Target, a flowering-plant protein containing the alpha-beta domain of large ribosomal subunit protein uL6: MESKFFRFLKIVGVGFKARTEAEGRQLFLKLGYSHEVEFAVPPAVRVFCFKPNIVCCTGLDKHRVHQFAASVRSCKPPEVYKGKGIMYIDEVVKKKLGKKSK

Starting design, an 84-residue minibinder: GEEEELRKPVSAARIRRLIRRNERIARRLKRRLRRAERRGSPEAEMLRDRAVNTLIMIKIVKEKGTLTRQHFNVFLDMAEQNER

This is the structural model for those sequences.
Amino acid sequence: MESKFFRFLKIVGVGFKARTEAEGRQLFLKLGYSHEVEFAVPPAVRVFCFKPNIVCCTGLDKHRVHQFAASVRSCKPPEVYKGKGIMYIDEVVKKKLGKKSK
Amino acid sequence: GEEEELRKPVSAARIRRLIRRNERIARRLKRRLRRAERRGSPEAEMLRDRAVNTLIMIKIVKEKGTLTRQHFNVFLDMAEQNER
């Protein structure tokens, strides 16, 4: 059976955005730096930004899709206080609120 | 050209039909997943991934309300795969 693999990333943070160029072969991220972070999407992977804060990585090769999605996430992993950064959309991120609840 | 066509929005009616189709797919995937989990079948992992992705996409599309032709085609490809 042929199947495509899909991996979704969520970008959290004021002003943090993603966009694609070249029909999903280039990915650009605004992450609060003075410049956009640029990724060349490998041939086995295509990227779609359904919303400015949602990035979908897809392709026929599970390893390549997962590897690319992981490289994007590692660019700005979620921080512990506000959860700002890039995370898998189904990832549970523990946040610290500055003081313990209870 | 072709790139311009891919940026054009798809009708609301087509988006609603695709959402309803994927909601049916999600229900079927959950039933198959429960059965696979009870049997300890190796298919359970694949079914779980497909079910999760189907629900994620439904949520995104409902929140957006609109899709370009390009994004609609991605959602359609997912639906066609997950019906099999």

The site lies mainly on target strands that present Phe6, Phe8, Phe48 and Phe50, with Lys4, Lys51 and the helical Lys62 adding positive charge. The binder meets it chiefly through helices 3 and 4. All structures and binding outcomes here are computed predictions, not measurements.

## Round 1: E45D/N53R

On binder helix 3, Glu45 forms a salt bridge with target Lys62, while Asn53 hydrogen-bonds to the target's Phe6 backbone and rests against Phe8. E45D/N53R is predicted to destabilize the complex greatly. No reliable pose emerges; the shorter acid may miss the lysine, or arginine may crowd the strand.

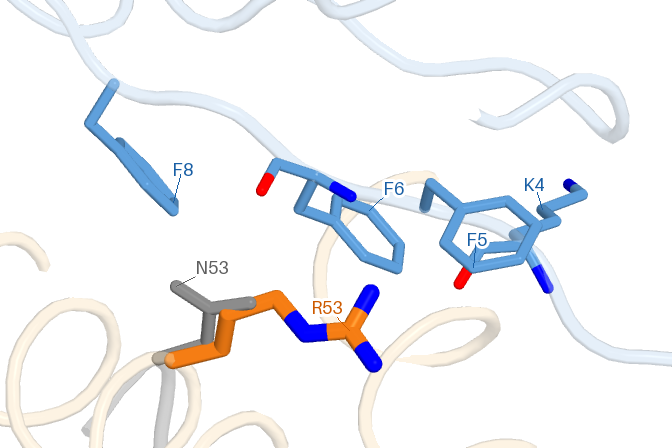
N53R overlaid on the earlier pose, with the old side chain gray, the new one orange, and target Lys4, Phe5, Phe6 and Phe8 blue. Only one of the repeated predictions is pictured each time, with dashes for its possible hydrogen bonds; the discussion ignores those that don't recur across predictions.

## Round 2: V52W/E63D

Binder Val52 grazes target Asp90, and Glu63 pairs with target Lys51. Replacing both is predicted to destabilize the complex. The binder docks differently, with Trp52 brushing target Phe48 and Asp63 touching target Ser3 and hydrogen-bonding to its backbone. Added bulk or a shortened acid may disfavor the original arrangement.

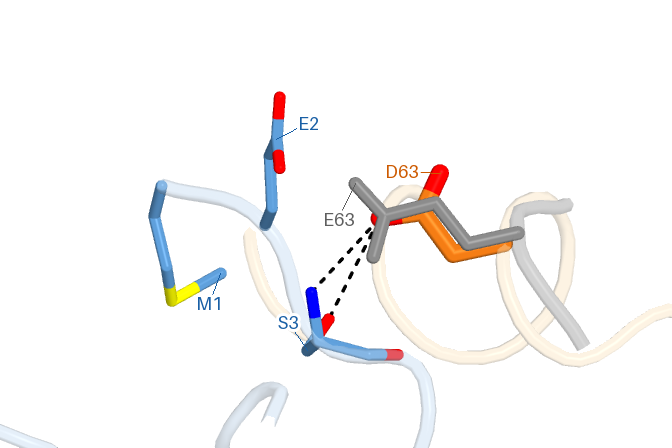
E63D near target Met1, Glu2 and Ser3, with the old binder overlaid on the new pose.

## Round 3: V52Y/D77W

Aromatics replace binder Val52, near target Asp90, and Asp77, which reaches from helix 4 to pair with target Lys4. The prediction is a much less stable complex. The binder cannot be placed with confidence, plausibly in part because tryptophan cannot supply that salt bridge.

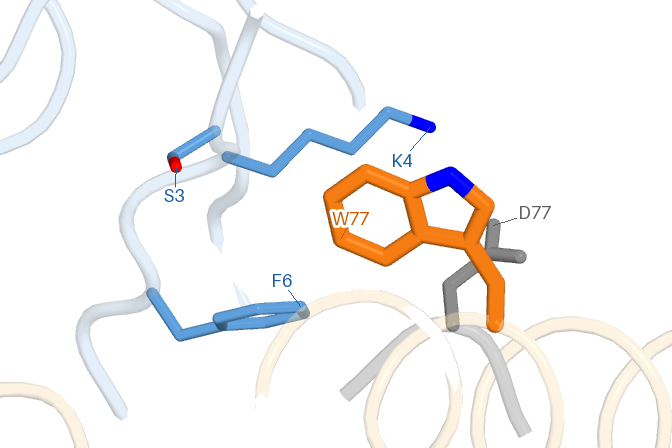
D77W beside target Ser3, Lys4 and Phe6.

## Round 4: M57W/Q70Y

Binder Met57 lies against target Phe8 and Phe50, and Gln70 against target Phe48. Two aromatic substitutions here are predicted to destabilize the complex sharply. With no dependable pose, one can only infer that rigid rings may fit this surface less well than flexible chains.

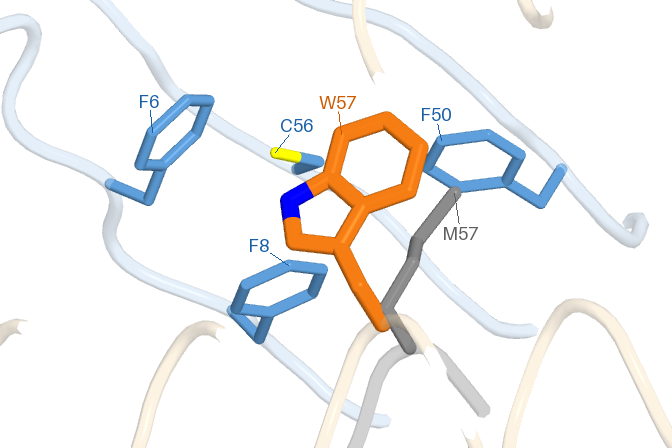
M57W among target Phe6, Phe8, Phe50 and Cys56.

## Round 5: N53Y/Q70K

This round changes binder Asn53, which contacts target Phe6 and Phe8, and Gln70, next to target Phe48. A large destabilization is predicted, and the binding mode is unresolved. Tyrosine may be too big so near the target backbone, and lysine adds positive charge toward a lysine-rich site.

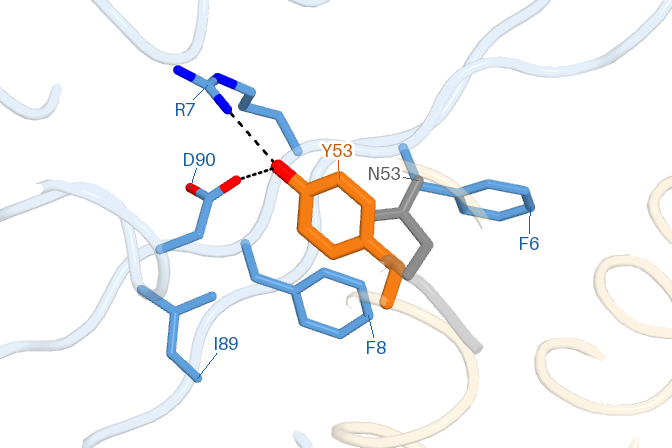
N53Y with target Phe6, Arg7, Phe8, Ile89 and Asp90.

## Round 6: N53R/D77P

Binder Asn53 hydrogen-bonds to the target's Phe6 backbone, and Asp77 pairs with target Lys4. Arginine and proline in their places are predicted to destabilize the complex severely. No trustworthy contacts remain to inspect, but proline removes the charge and probably distorts helix 4, adding to any crowding from arginine.

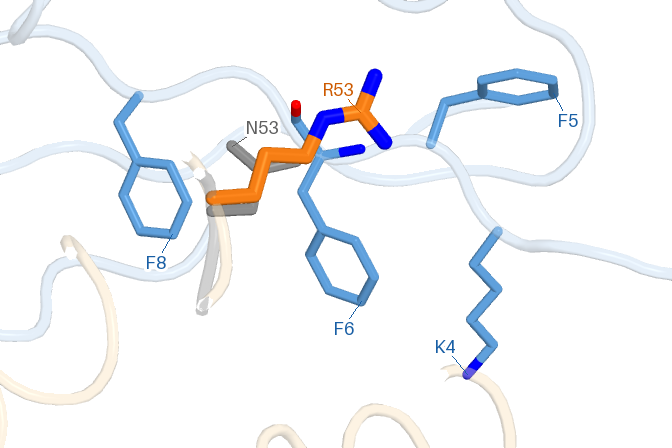
N53R overlaid on the earlier pose, near target Lys4, Phe5, Phe6 and Phe8.

## Round 7: M57Y/M78K

These two binder methionines share target Phe8, with Met57 also covering target Phe50 and Met78 target Phe6. The substituted complex is predicted to be far less stable. It has no convincing pose, perhaps because a bulky ring and a charged amine sit poorly among the phenylalanines.

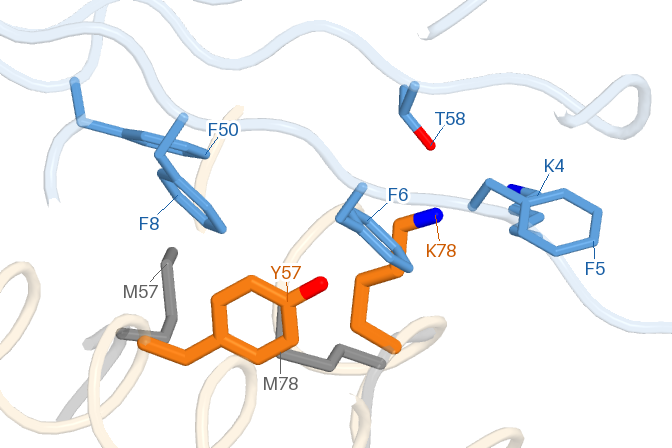
M57Y/M78K overlaid on the earlier pose, by target Phe6, Phe8 and Phe50.

## Round 8: M78F/Q81T

On binder helix 4, Met78 touches target Phe6 and Phe8, while Gln81 lies along target Ser3 and Lys4, hydrogen-bonding to the latter's backbone. M78F/Q81T is predicted to destabilize the complex strongly, leaving its geometry uncertain. Phenylalanine may be too rigid, or threonine too short to reach the backbone.

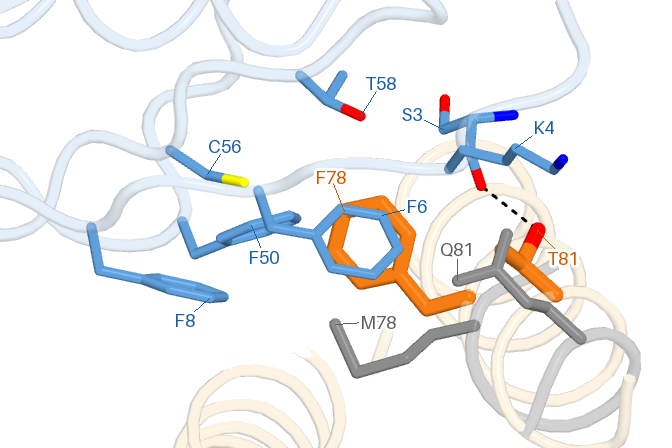
M78F/Q81T near target Ser3, Lys4, Phe6 and Phe8.

## Round 9: Q70E/D77E

Glutamates replace binder Gln70, which leans on target Phe48, and Asp77, the partner of target Lys4. Together they are predicted to stabilize the complex greatly, and this variant becomes the running best.

Glu70 stays against target Phe48, while Glu77 keeps the salt bridge and now also packs against Lys4. Its extra methylene probably allows a snugger fit, and the added negative charge at 70 may suit the basic site. Their separate shares are unknown.

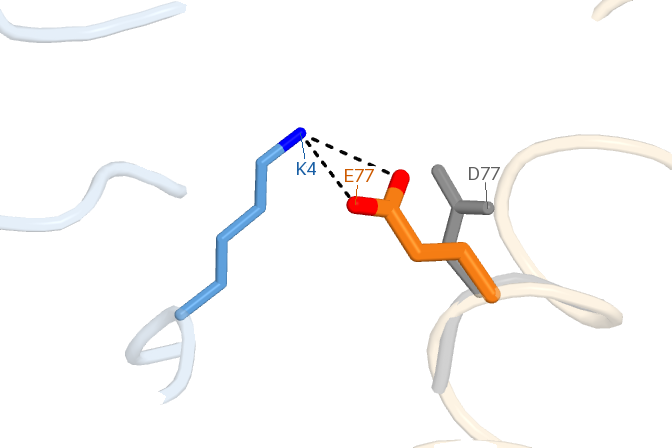
D77E beside target Lys4.

## Round 10: E63I/E77D

In the running best, Glu63 pairs with target Lys51 and Glu77 with target Lys4. Changing both is predicted to destabilize the complex heavily.

Ile63 only skims Lys51, and Asp77 keeps its salt bridge without the packing. Binder Arg50 also loses a hydrogen bond to target Ser3, although Arg84 gains contact with target Met1. A poorer hold on both lysines is the likely cost.

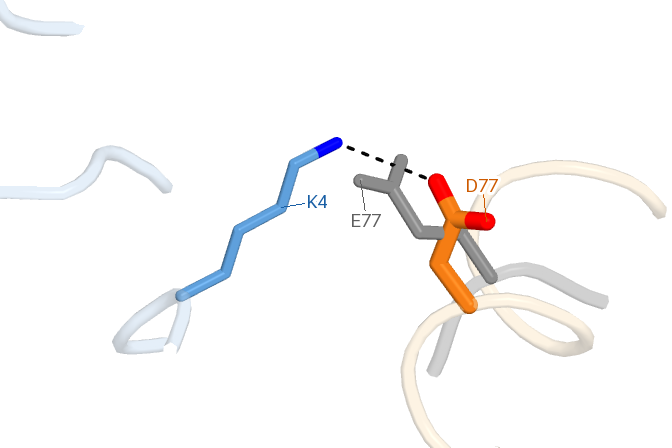
E77D beside target Lys4.

## Round 11: G1S/N53D

Binder Gly1 has no lasting target contact, and Asn53 in the running best rests on target Phe8. G1S/N53D is predicted to stabilize the complex, so both substitutions carry forward.

Ser1 remains unengaged, Asp53 stays on Phe8, and binder His71 gains contact with target Phe48. Aspartate may help by adding negative charge at nearly the same size, though its effect is not isolated.

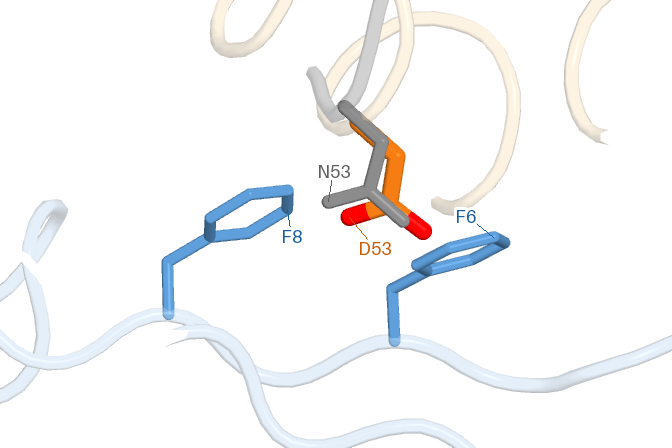
N53D next to target Phe6 and Phe8.

## Round 12: I56V/R84I

Binder Ile56 nestles against target Phe8 and Ile89, while the terminal Arg84 just reaches target Met1. This pair of substitutions is predicted to destabilize the complex. Val56 keeps both partners, and Ile84 has no persistent contact. Valine may fill the space less fully, but the contacts do not settle the cause.

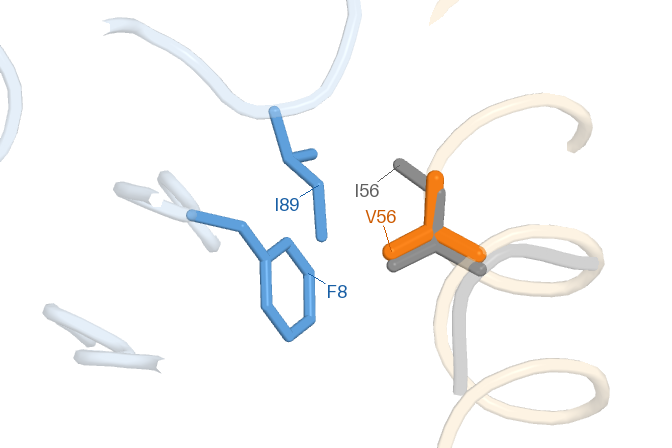
I56V with target Phe8 and Ile89.

## Round 13: I56V/H71Q

Binder Ile56, on target Phe8 and Ile89, now changes alongside His71, which spans target Phe48 and Phe50. The complex is predicted to lose much of its stability.

Val56 retains its partners, but Gln71 holds only Phe50. Binder Lys64 loses its hydrogen bond to the Phe50 backbone, while Ile60 picks up target Ile54. Since the loss exceeds that of round 12, which shares I56V, the histidine ring probably matters.

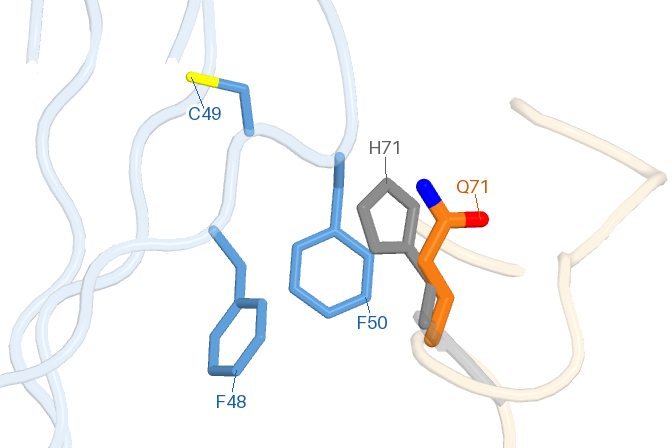
H71Q beside target Phe48, Cys49 and Phe50.

## Round 14: E3I/E70D

Glu3 on binder helix 1 sits near the like-charged target Glu23, and Glu70 contacts target Phe48. E3I/E70D is predicted to leave stability about the same, and the running best stands.

Both new residues touch those neighbors only lightly, and binder Lys64 no longer packs against target Lys51. Relief of repulsion may offset lost packing, or neither change may matter much.

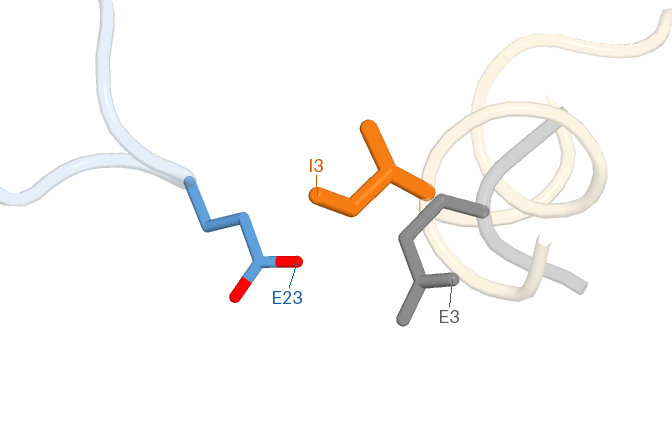
E3I near target Glu23.

## Round 15: D53Y/I60F

Binder Asp53 and Ile60 both meet target Phe8, and Ile60 also meets target Phe50. Aromatics at both positions are predicted to destabilize the complex greatly. No credible pose results, suggesting that helix 3 has little room for larger side chains here.

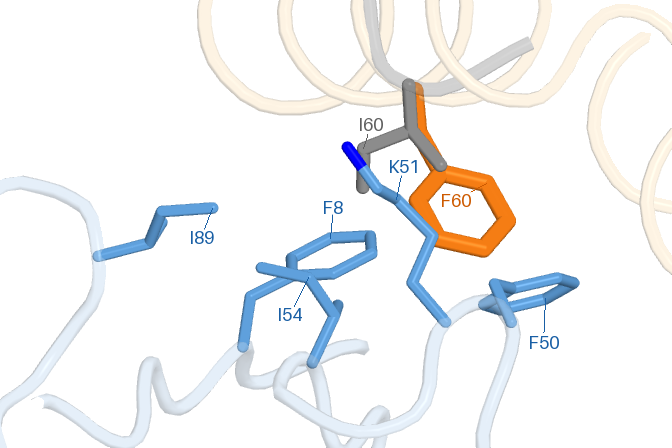
I60F overlaid on the earlier pose, among target Phe8, Phe50, Lys51, Ile54 and Ile89.

## Round 16: M57I/I60V

Binder Met57 and Ile60 each cover target Phe8 and Phe50. For M57I/I60V, a steep drop in stability is predicted, with no well-defined pose. Both replacements are hydrophobic, so shape is the likelier issue: isoleucine branches close to the backbone, and valine may leave a gap.

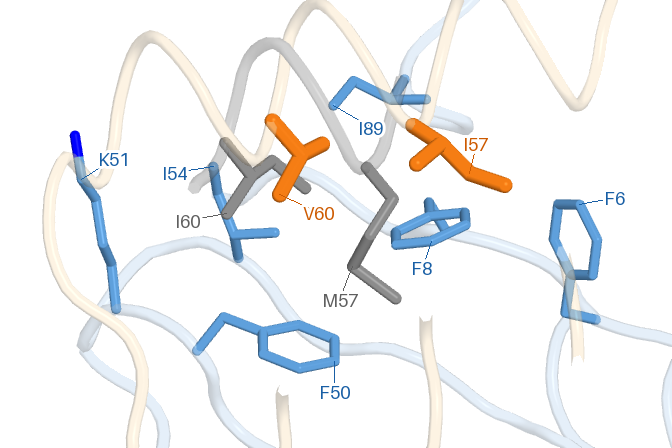
M57I/I60V with target Phe6, Phe8, Phe50 and Ile54.

## The best design and what the target wants

The overall best comes from round 11. It carries G1S/N53D/Q70E/D77E and is predicted, with a confidently modelled interface, to form a far more stable complex than the starting design.

Final sequence: SEEEELRKPVSAARIRRLIRRNERIARRLKRRLRRAERRGSPEAEMLRDRAVDTLIMIKIVKEKGTLTREHFNVFLEMAEQNER

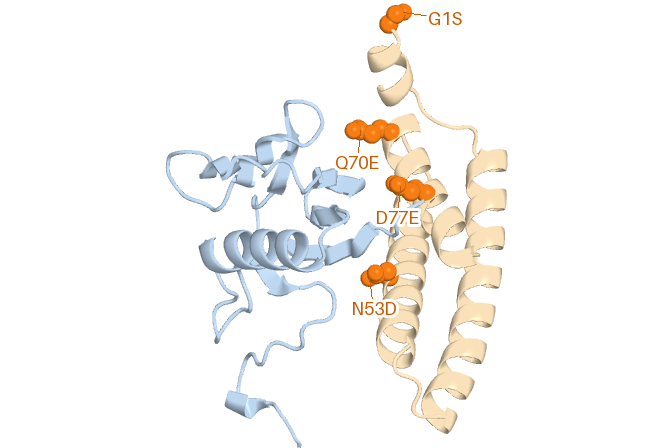
The final complex, with the target pale blue, the binder pale orange, and side chains that differ from the start as orange spheres.

The predictions favor a close-fitting, largely aliphatic cover for the target's phenylalanines. Binder Ile56, Met57 and Ile60 gather on target Phe8, the latter two also reaching Phe50. On helix 4, His71 and Val74 cover target Phe48 and Phe50, and Met78 covers target Phe6.

Around this core they favor acids with reach: binder Glu45, Glu63 and Glu77 pair with target Lys62, Lys51 and Lys4, respectively. A small acid appears to suit binder position 53, and either acid seems acceptable at 70. Long polar side chains supply hydrogen bonds, from binder Arg50 to target Ser3 and from binder Lys64 and Gln81 to the target backbone.

Because substitutions came in pairs, position-level lessons remain inferences. The predictions disfavor bulky replacements at binder positions 52 and 53, reshaping the side chains at 56, 57, 60, 71 or 78, tyrosine or lysine at 70, threonine at 81, and shortening or removing the acids that meet the target's lysines.